The target was a DUF6673 domain-containing protein from Eubacteriales.

Target sequence: MLKIREYEFDFDISAPGDLEKYLHSCEVMAEKEKLAPKMPTDVQDPQYMQDYYKWLSAYCKILTDWIDDVLGDGACNKLLGPKTSLSGLMNVYDDISEAATAQGNAIGQHIRKYMPNRATRRKVKVQK

Starting minibinder sequence: PNYAEMTLREGFEYAQEEVRRLAERMRRENGGSGRLSSRQREEAEDTFQALMRAYFRAKAAAI

Structure prediction before any mutation:
Amino acid sequence: MLKIREYEFDFDISAPGDLEKYLHSCEVMAEKEKLAPKMPTDVQDPQYMQDYYKWLSAYCKILTDWIDDVLGDGACNKLLGPKTSLSGLMNVYDDISEAATAQGNAIGQHIRKYMPNRATRRKVKVQK
Amino acid sequence: PNYAEMTLREGFEYAQEEVRRLAERMRRENGGSGRLSSRQREEAEDTFQALMRAYFRAKAAAI
């Protein structure tokens, strides 16, 4: 289970299907970003605000889609409601990334706890 | 930078700052005018996109 704010989602990074889903969702996000409008950088361009709006809308959708791809359809709406903002989406992205990383770290600690003694890999006495 | 240890907000702010510095350098190369050429604008836009792609790749690799 992955806990984001007060909600729990059926996601476990140690499950091969969920890991594949997470990594695939990252690939899809990257492809969407390649095709999306670029962030405008020249405020003197008469089209700056229109291009910024197009970029902002596309970026918010990319993050929304990623959240729903990882946690399941409707997850972003459950977490943030119907009105989204880039700031809110960034916070949810970070919450998910941090929680998935914590799952992976806990599994790594669990594996190390049950692994045989690593003394067979011990080098000769250390001189440093 | 160590993108894997940054929040998305930190990575975004880093990319914005790098692009702002790039645009400032470009304006100085143009003699201090506030105008960028079309080529310079495209380079700045491509730089922001490249930095964000690097951020997301680092976060995915850290999982």

All structures were modelled, and all effects on binding were predicted from those models rather than measured.

The first variant replaced Ile63, at the binder's C-terminus, with Met, and predicted affinity fell sharply. Both side chains lay against target Ile13, Tyr22 and Ala100, so the contacts did not explain the loss. Possibly the flexible, unbranched Met fitted this hydrophobic patch less snugly.

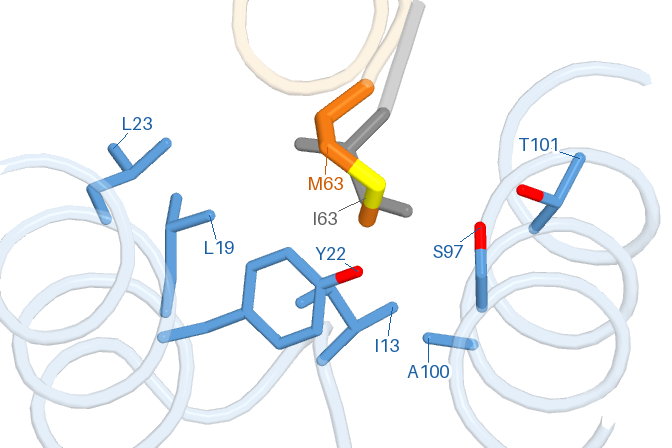
Ile63 to Met near target Ile13, Tyr22 and Ala100, with the old side chain gray, the new one orange and target residues blue. These views use one predicted model apiece and draw its polar contacts as dashes; the text goes by what most predictions agree on, which may be fewer bonds.

Changing Ile63 to Ala was predicted to be severely damaging. The complex could no longer be modelled with confidence, suggesting that a methyl group was too small to hold the binder's end against that patch. The starting design remained the reference, the best so far.

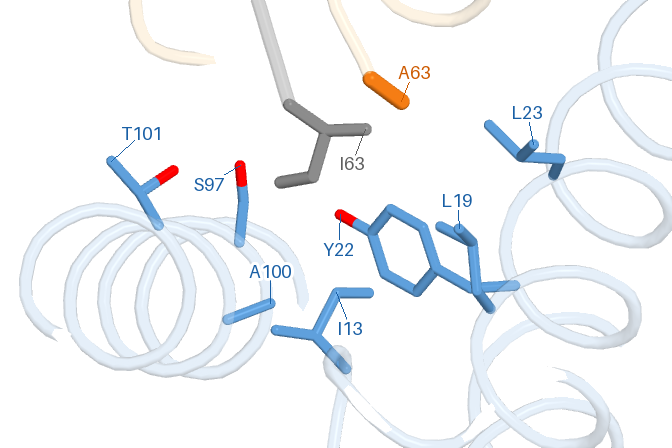
Ile63 to Ala beside target Ile13, Tyr22 and Ala100.

With Leu8 to Met, in the binder's first helix, predicted affinity rose. Like Leu, Met packed against target Leu63, Met90 and Tyr93 and kept a backbone hydrogen bond to Asp94. Elsewhere, binder Tyr55 gained contact with target Tyr93, while binder Gln16 left target Met39. The longer, more pliable side chain may have settled better among its hydrophobic neighbours. This variant became the reference.

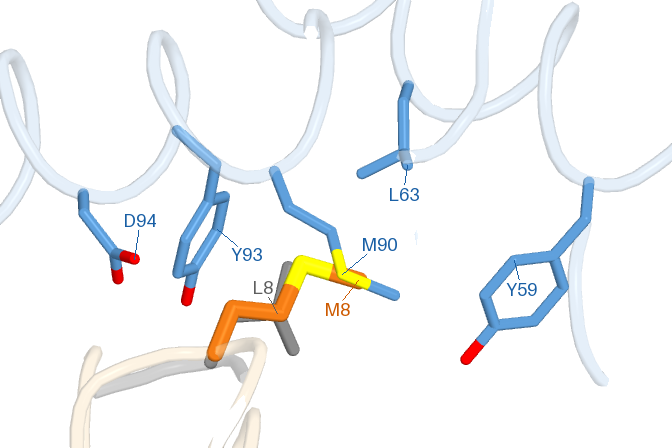
Leu8 to Met among target Leu63, Met90, Tyr93 and Asp94.

Combining Arg21 to Gln, Gln49 to Ser and Ile63 to Val left predicted affinity about the same. Binder position 21 stayed off the interface. In the second helix, Gln49 had touched target Glu33 and hydrogen-bonded to its backbone, and Ser also bonded to that residue. Val63 retained target Ile13 and Tyr22 but lost Ala100. The shorter side chains seemed to preserve the essentials, but none was carried forward.

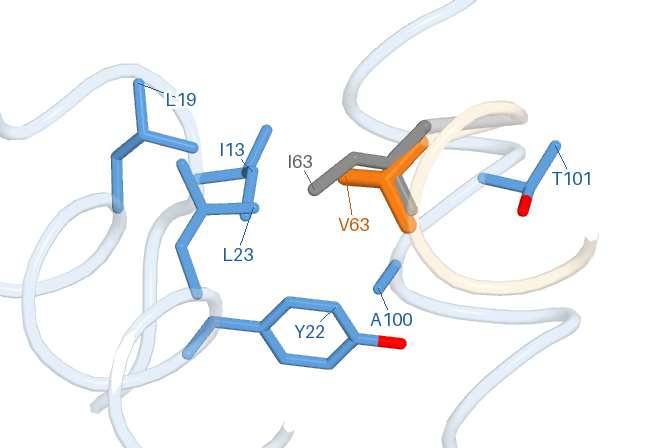
Ile63 to Val near target Ile13, Tyr22 and Ala100.

Ile63 to Ala, now made alongside Met8, ranked far worse than the reference. Again no reliable binding arrangement emerged, so Met8 apparently could not compensate for lost packing against target Ile13, Tyr22 and Ala100.

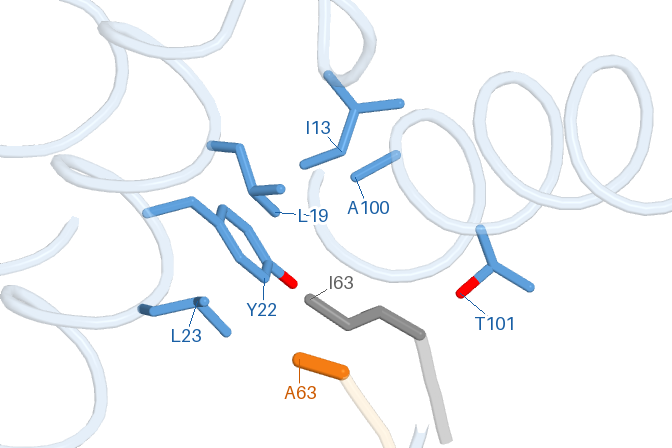
Ile63 to Ala with target Ile13, Leu19, Tyr22 and Ala100.

The predicted effect of Met8 to Trp was strongly negative. The binder's placement became uncertain, plausibly because the rigid indole was too bulky for the space that Met had occupied between target Leu63, Met90 and Tyr93.

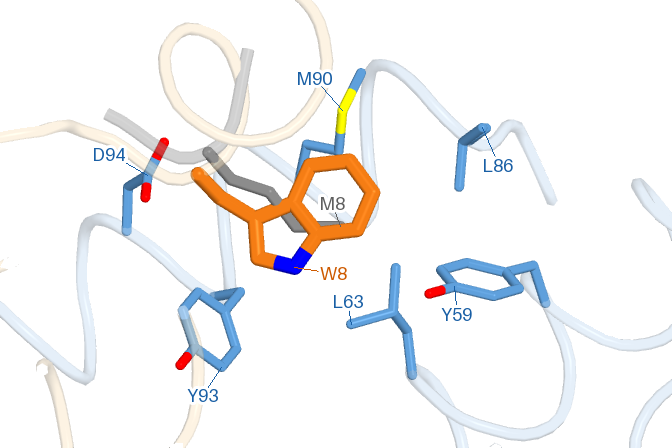
Met8 to Trp among target Leu63, Met90 and Tyr93.

A variant carrying Gly34 to Gln, Phe56 to Asn and Ile63 to Leu was expected to be a much weaker binder, and yielded no dependable complex. The binder's loop residue Gly34 had made no steady contact, whereas Phe56, in the second helix, had rested on target Met29, Tyr59 and Tyr93. Polar Asn would suit that surface poorly, but a stiffer loop or altered branching at position 63 could also have contributed.

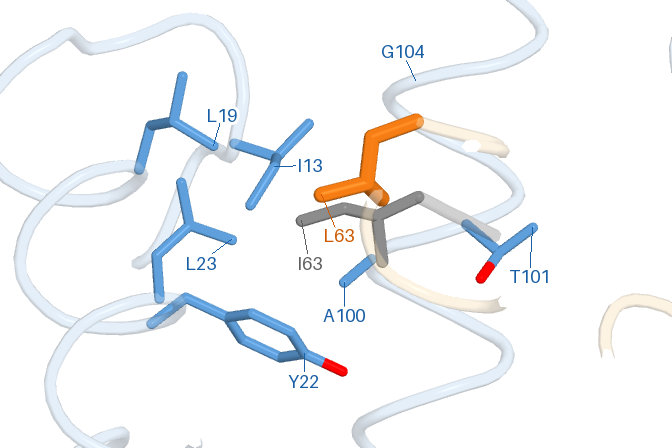
Ile63 to Leu near target Ile13, Tyr22 and Ala100.

Gln49 to Met lowered predicted affinity. The hydrogen bond to target Glu33 gave way to packing against Lys38 and Trp55. Binder Glu42 gained a salt bridge with target Lys38, but binder Arg41 lost one with target Asp45, and binder Val19 left target Thr41. Hydrophobic contact appeared to be a poor exchange for polar bonding at this charged site.

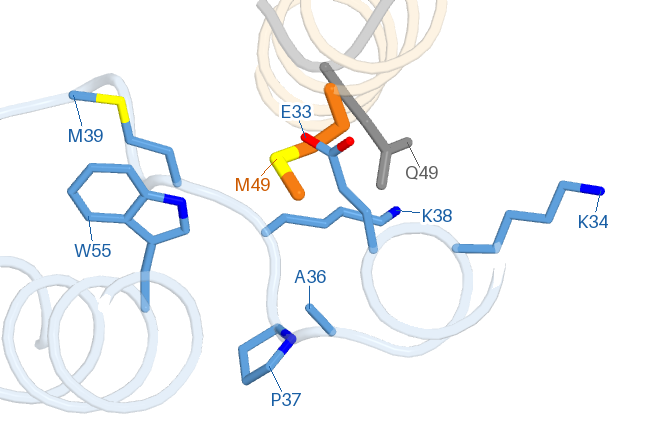
Gln49 to Met beside target Glu33, Lys38 and Trp55.

Together, Met8 to Ser, Arg27 to Lys and Phe48 to Pro were predicted to be highly damaging. No trustworthy model of the complex resulted. Ser would leave the hydrophobic site around target Met90 underfilled, while Pro would remove the ring that lay on target Met39 and could disrupt the second helix. Binder Arg27 had no consistent target partner, though the individual effects could not be separated.

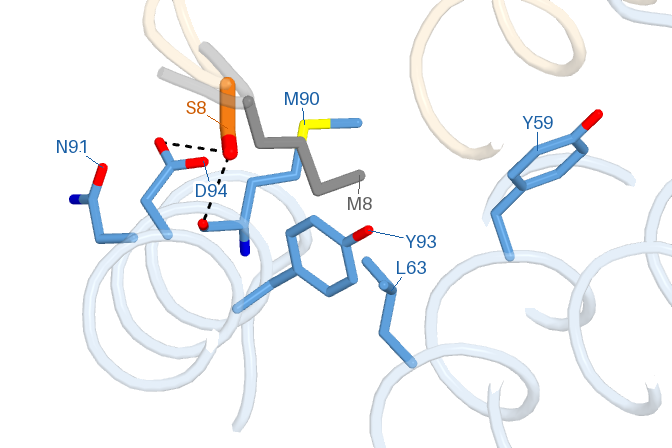
Met8 to Ser near target Leu63, Met90 and Tyr93.

Predicted affinity dropped steeply with Phe12 to Ile, Glu45 to Tyr and Arg53 to Tyr. In the first helix, Phe12 had contacted target Met39, Trp55, Leu86 and Met90, whereas Ile only grazed Met90. In the second, Tyr45 extended the Glu contacts with target Lys38 and Pro40 to Met39 and Thr41. Where Arg53 had just brushed target Glu33 and Lys34, Tyr packed on Ala30 and Lys34 and hydrogen-bonded to Glu31 and, through the backbone, Glu33. Binder Tyr55, meanwhile, lost target Tyr93. The added contacts may not have repaid the lost aromatic packing, but no single replacement could be blamed.

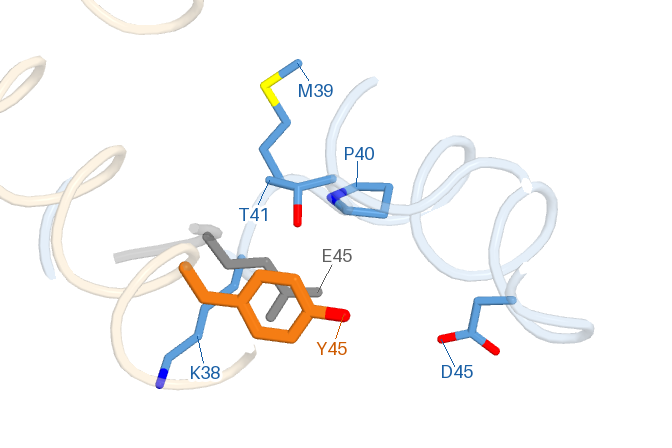
Glu45 to Tyr along target Lys38, Met39, Pro40 and Thr41.

On its own, Ile63 to Val was predicted to be tolerated, with little change from the reference, which was kept. Val maintained contact with target Ile13, Tyr22 and Ala100. Given the results with Met and Ala, this patch seemed to prefer a hydrophobic side chain branched close to the backbone.

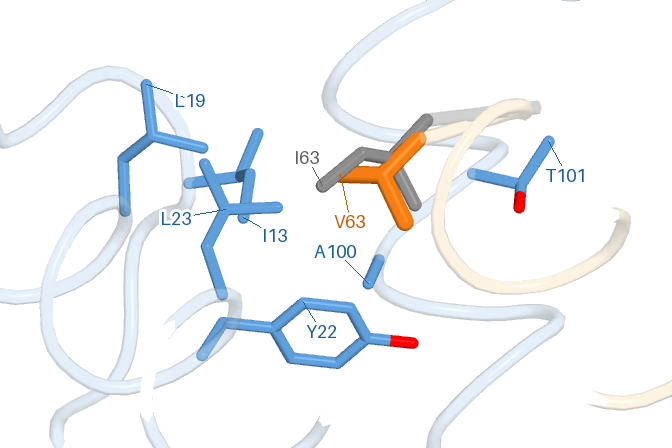
Ile63 to Val against target Ile13, Tyr22 and Ala100.

Phe56 to Ile ranked about level with the reference and was not adopted. Ile kept target Met29 but exchanged Tyr59 and Tyr93 for Cys26 and Ala30. Binder Met52 and Arg53 gained packing on target Glu33 and Ala30, respectively, and binder Arg57 formed a salt bridge with target Glu27. Closer engagement of this target helix probably offset the missing ring.

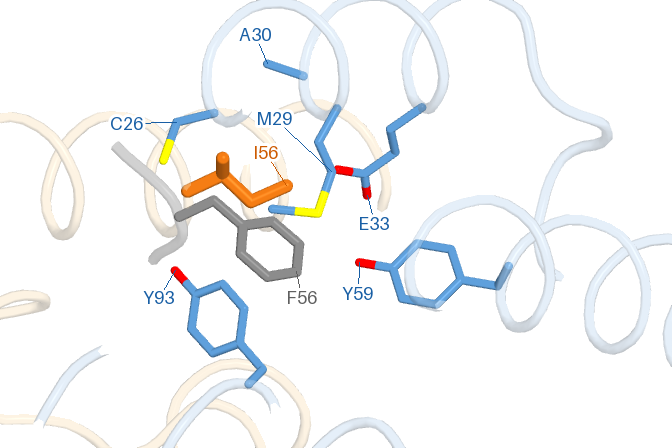
Phe56 to Ile among target Cys26, Met29, Ala30, Tyr59 and Tyr93.

Replacing Thr7, just before the first helix, with Arg had a large negative predicted effect. Thr had made only marginal contact with target Asp94, yet the variant could not be positioned reliably. The contacts offered little explanation, although Thr often caps the start of a helix, a role Arg fills poorly.

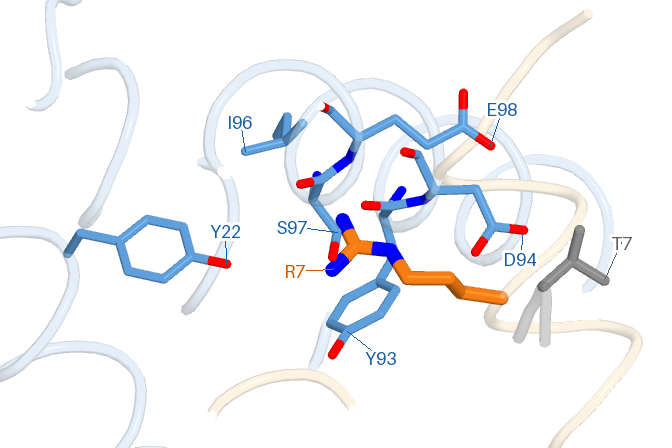
Thr7 to Arg, laid onto the earlier design's pose, near target Tyr93, Asp94 and Ser97.

Arg9 to Glu, Glu45 to Thr and Tyr55 to Trp jointly ranked far worse, and the modelled complex was uncertain. In the reference, these binder residues had respectively hydrogen-bonded to target Ser87, lain against Lys38 and Pro40, and packed on Tyr93. The charge reversal, the shorter side chain or the larger ring could each have been responsible.

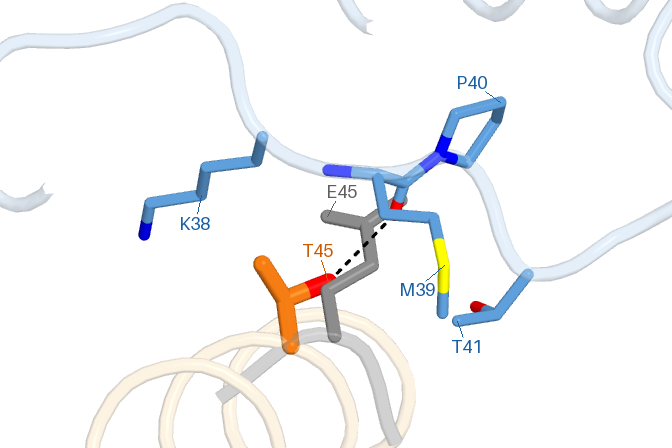
Glu45 to Thr beside target Lys38 and Pro40.

Phe56 to Tyr was expected to give a weaker binder. The ring still met target Met29 and Tyr93, added Glu33, and hydrogen-bonded to Tyr59 instead of packing on it. Accommodating a hydroxyl in this largely hydrophobic site may have cost more than the bond returned.

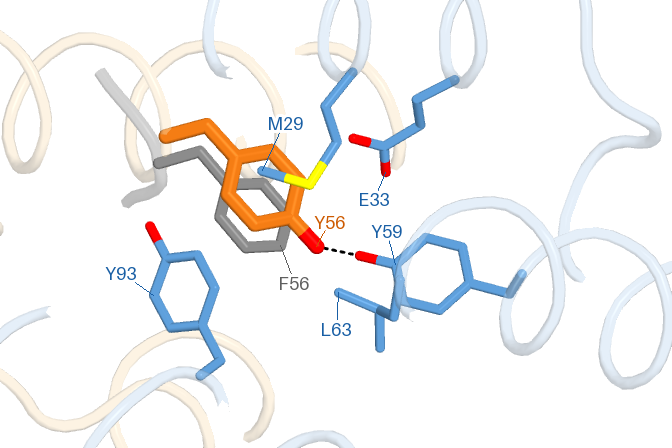
Phe56 to Tyr near target Met29, Glu33, Tyr59 and Tyr93.

For Met8 to Tyr, Phe12 to Tyr and Ala60 to Asp together, predicted affinity fell greatly. The binder had no well-defined placement. The Tyr residues would bring bulk and hydroxyls to the nonpolar surface around target Met90, and Asp would put a charge where Ala had rested on target Cys26. Any of these might have disturbed the fit.

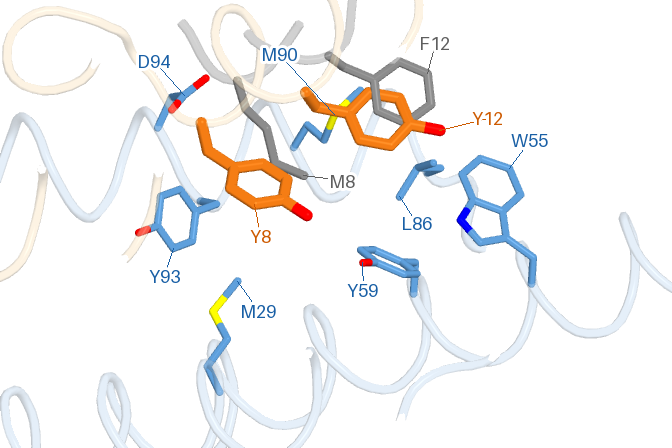
Met8 to Tyr and Phe12 to Tyr near target Trp55, Met90 and Tyr93.

The combination of Glu45 to Gln, Gln49 to Ser and Phe56 to Ile was predicted to be advantageous and became the reference. Gln45 stayed against target Lys38, left Pro40 and hydrogen-bonded to the Met39 backbone, an interaction suited to its amide. Ser49 bonded to target Lys38 as well as Glu33, and Ile56 again lay on Cys26, Met29 and Ala30. Binder Arg53 and Arg57 reached target Ala30, with Arg57 also forming a salt bridge to Glu31. These gains apparently outweighed contacts lost by binder Phe12, Val19 and Arg41. Since Ile56 alone had been neutral, the benefit presumably involved the polar replacements or their interplay with it.

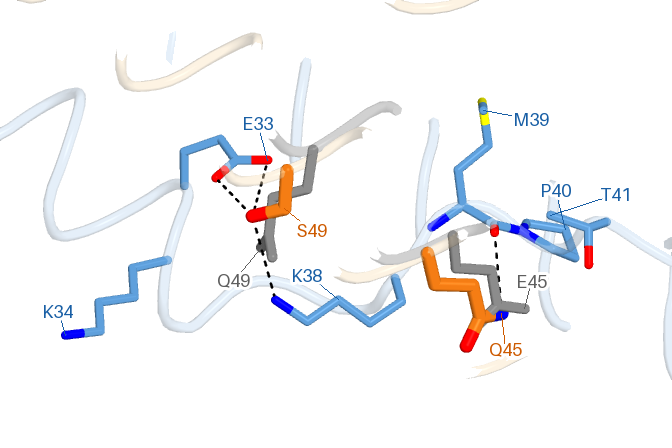
Glu45 to Gln and Gln49 to Ser beside target Glu33, Lys38 and Met39.

Phe12 to Ile, Arg41 to Val and Gln45 to Glu left predicted affinity essentially unchanged and were not retained. Ile12 traded target Trp55 and Met90 for Tyr59, Val41 lost a faint contact with target Thr41 and Asp42, and Glu45 kept target Lys38 without the bond to Met39. New packing of binder Gln16 on target Met39, and of binder Met52 on target Glu33 and Tyr59, may have compensated. In this setting, neither Phe12 nor Gln45 appeared indispensable.

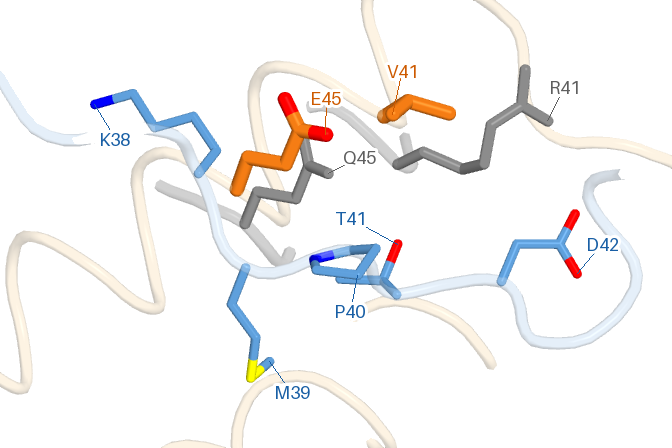
Gln45 to Glu and Arg41 to Val near target Lys38, Met39, Thr41 and Asp42.

The best design overall carried Leu8 to Met, Glu45 to Gln, Gln49 to Ser and Phe56 to Ile. It ranked far better than the starting design, and its interface was modelled with confidence.

Final sequence: PNYAEMTMREGFEYAQEEVRRLAERMRRENGGSGRLSSRQREEAQDTFSALMRAYIRAKAAAI

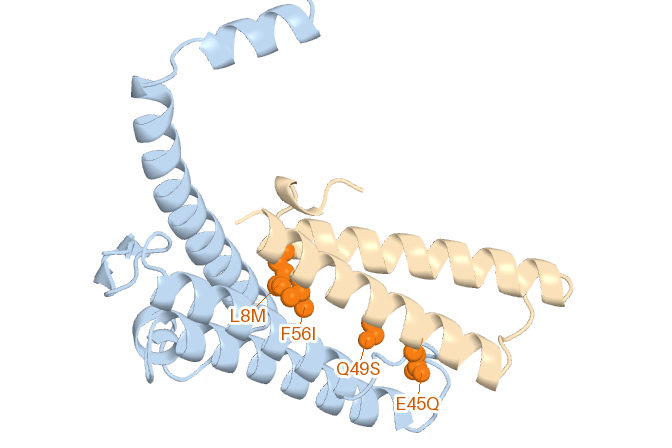
The final complex, with the target pale blue, the binder pale orange and side chains differing from the start as orange spheres.

The predictions favored well-fitted hydrophobic side chains at separate sites on this target. Binder position 8 did best with Met against target Leu63, Met90 and Tyr93, and position 63 with Ile or Val against target Ile13, Tyr22 and Ala100. Position 56 accepted Phe or Ile beside target Met29. The best design also kept Phe12 near target Trp55 and Met90, Phe48 on Met39, Tyr55 on Tyr93 and Ala60 on Cys26, although these were never tested singly. Along the charged stretch around target Glu33 and Lys38, the models favored neutral hydrogen-bonding residues, Gln45 and Ser49, in combination with Ile56. They argued against Arg at binder position 7, Trp at 8, Met at 49, Tyr at 56, and Met or Ala at 63.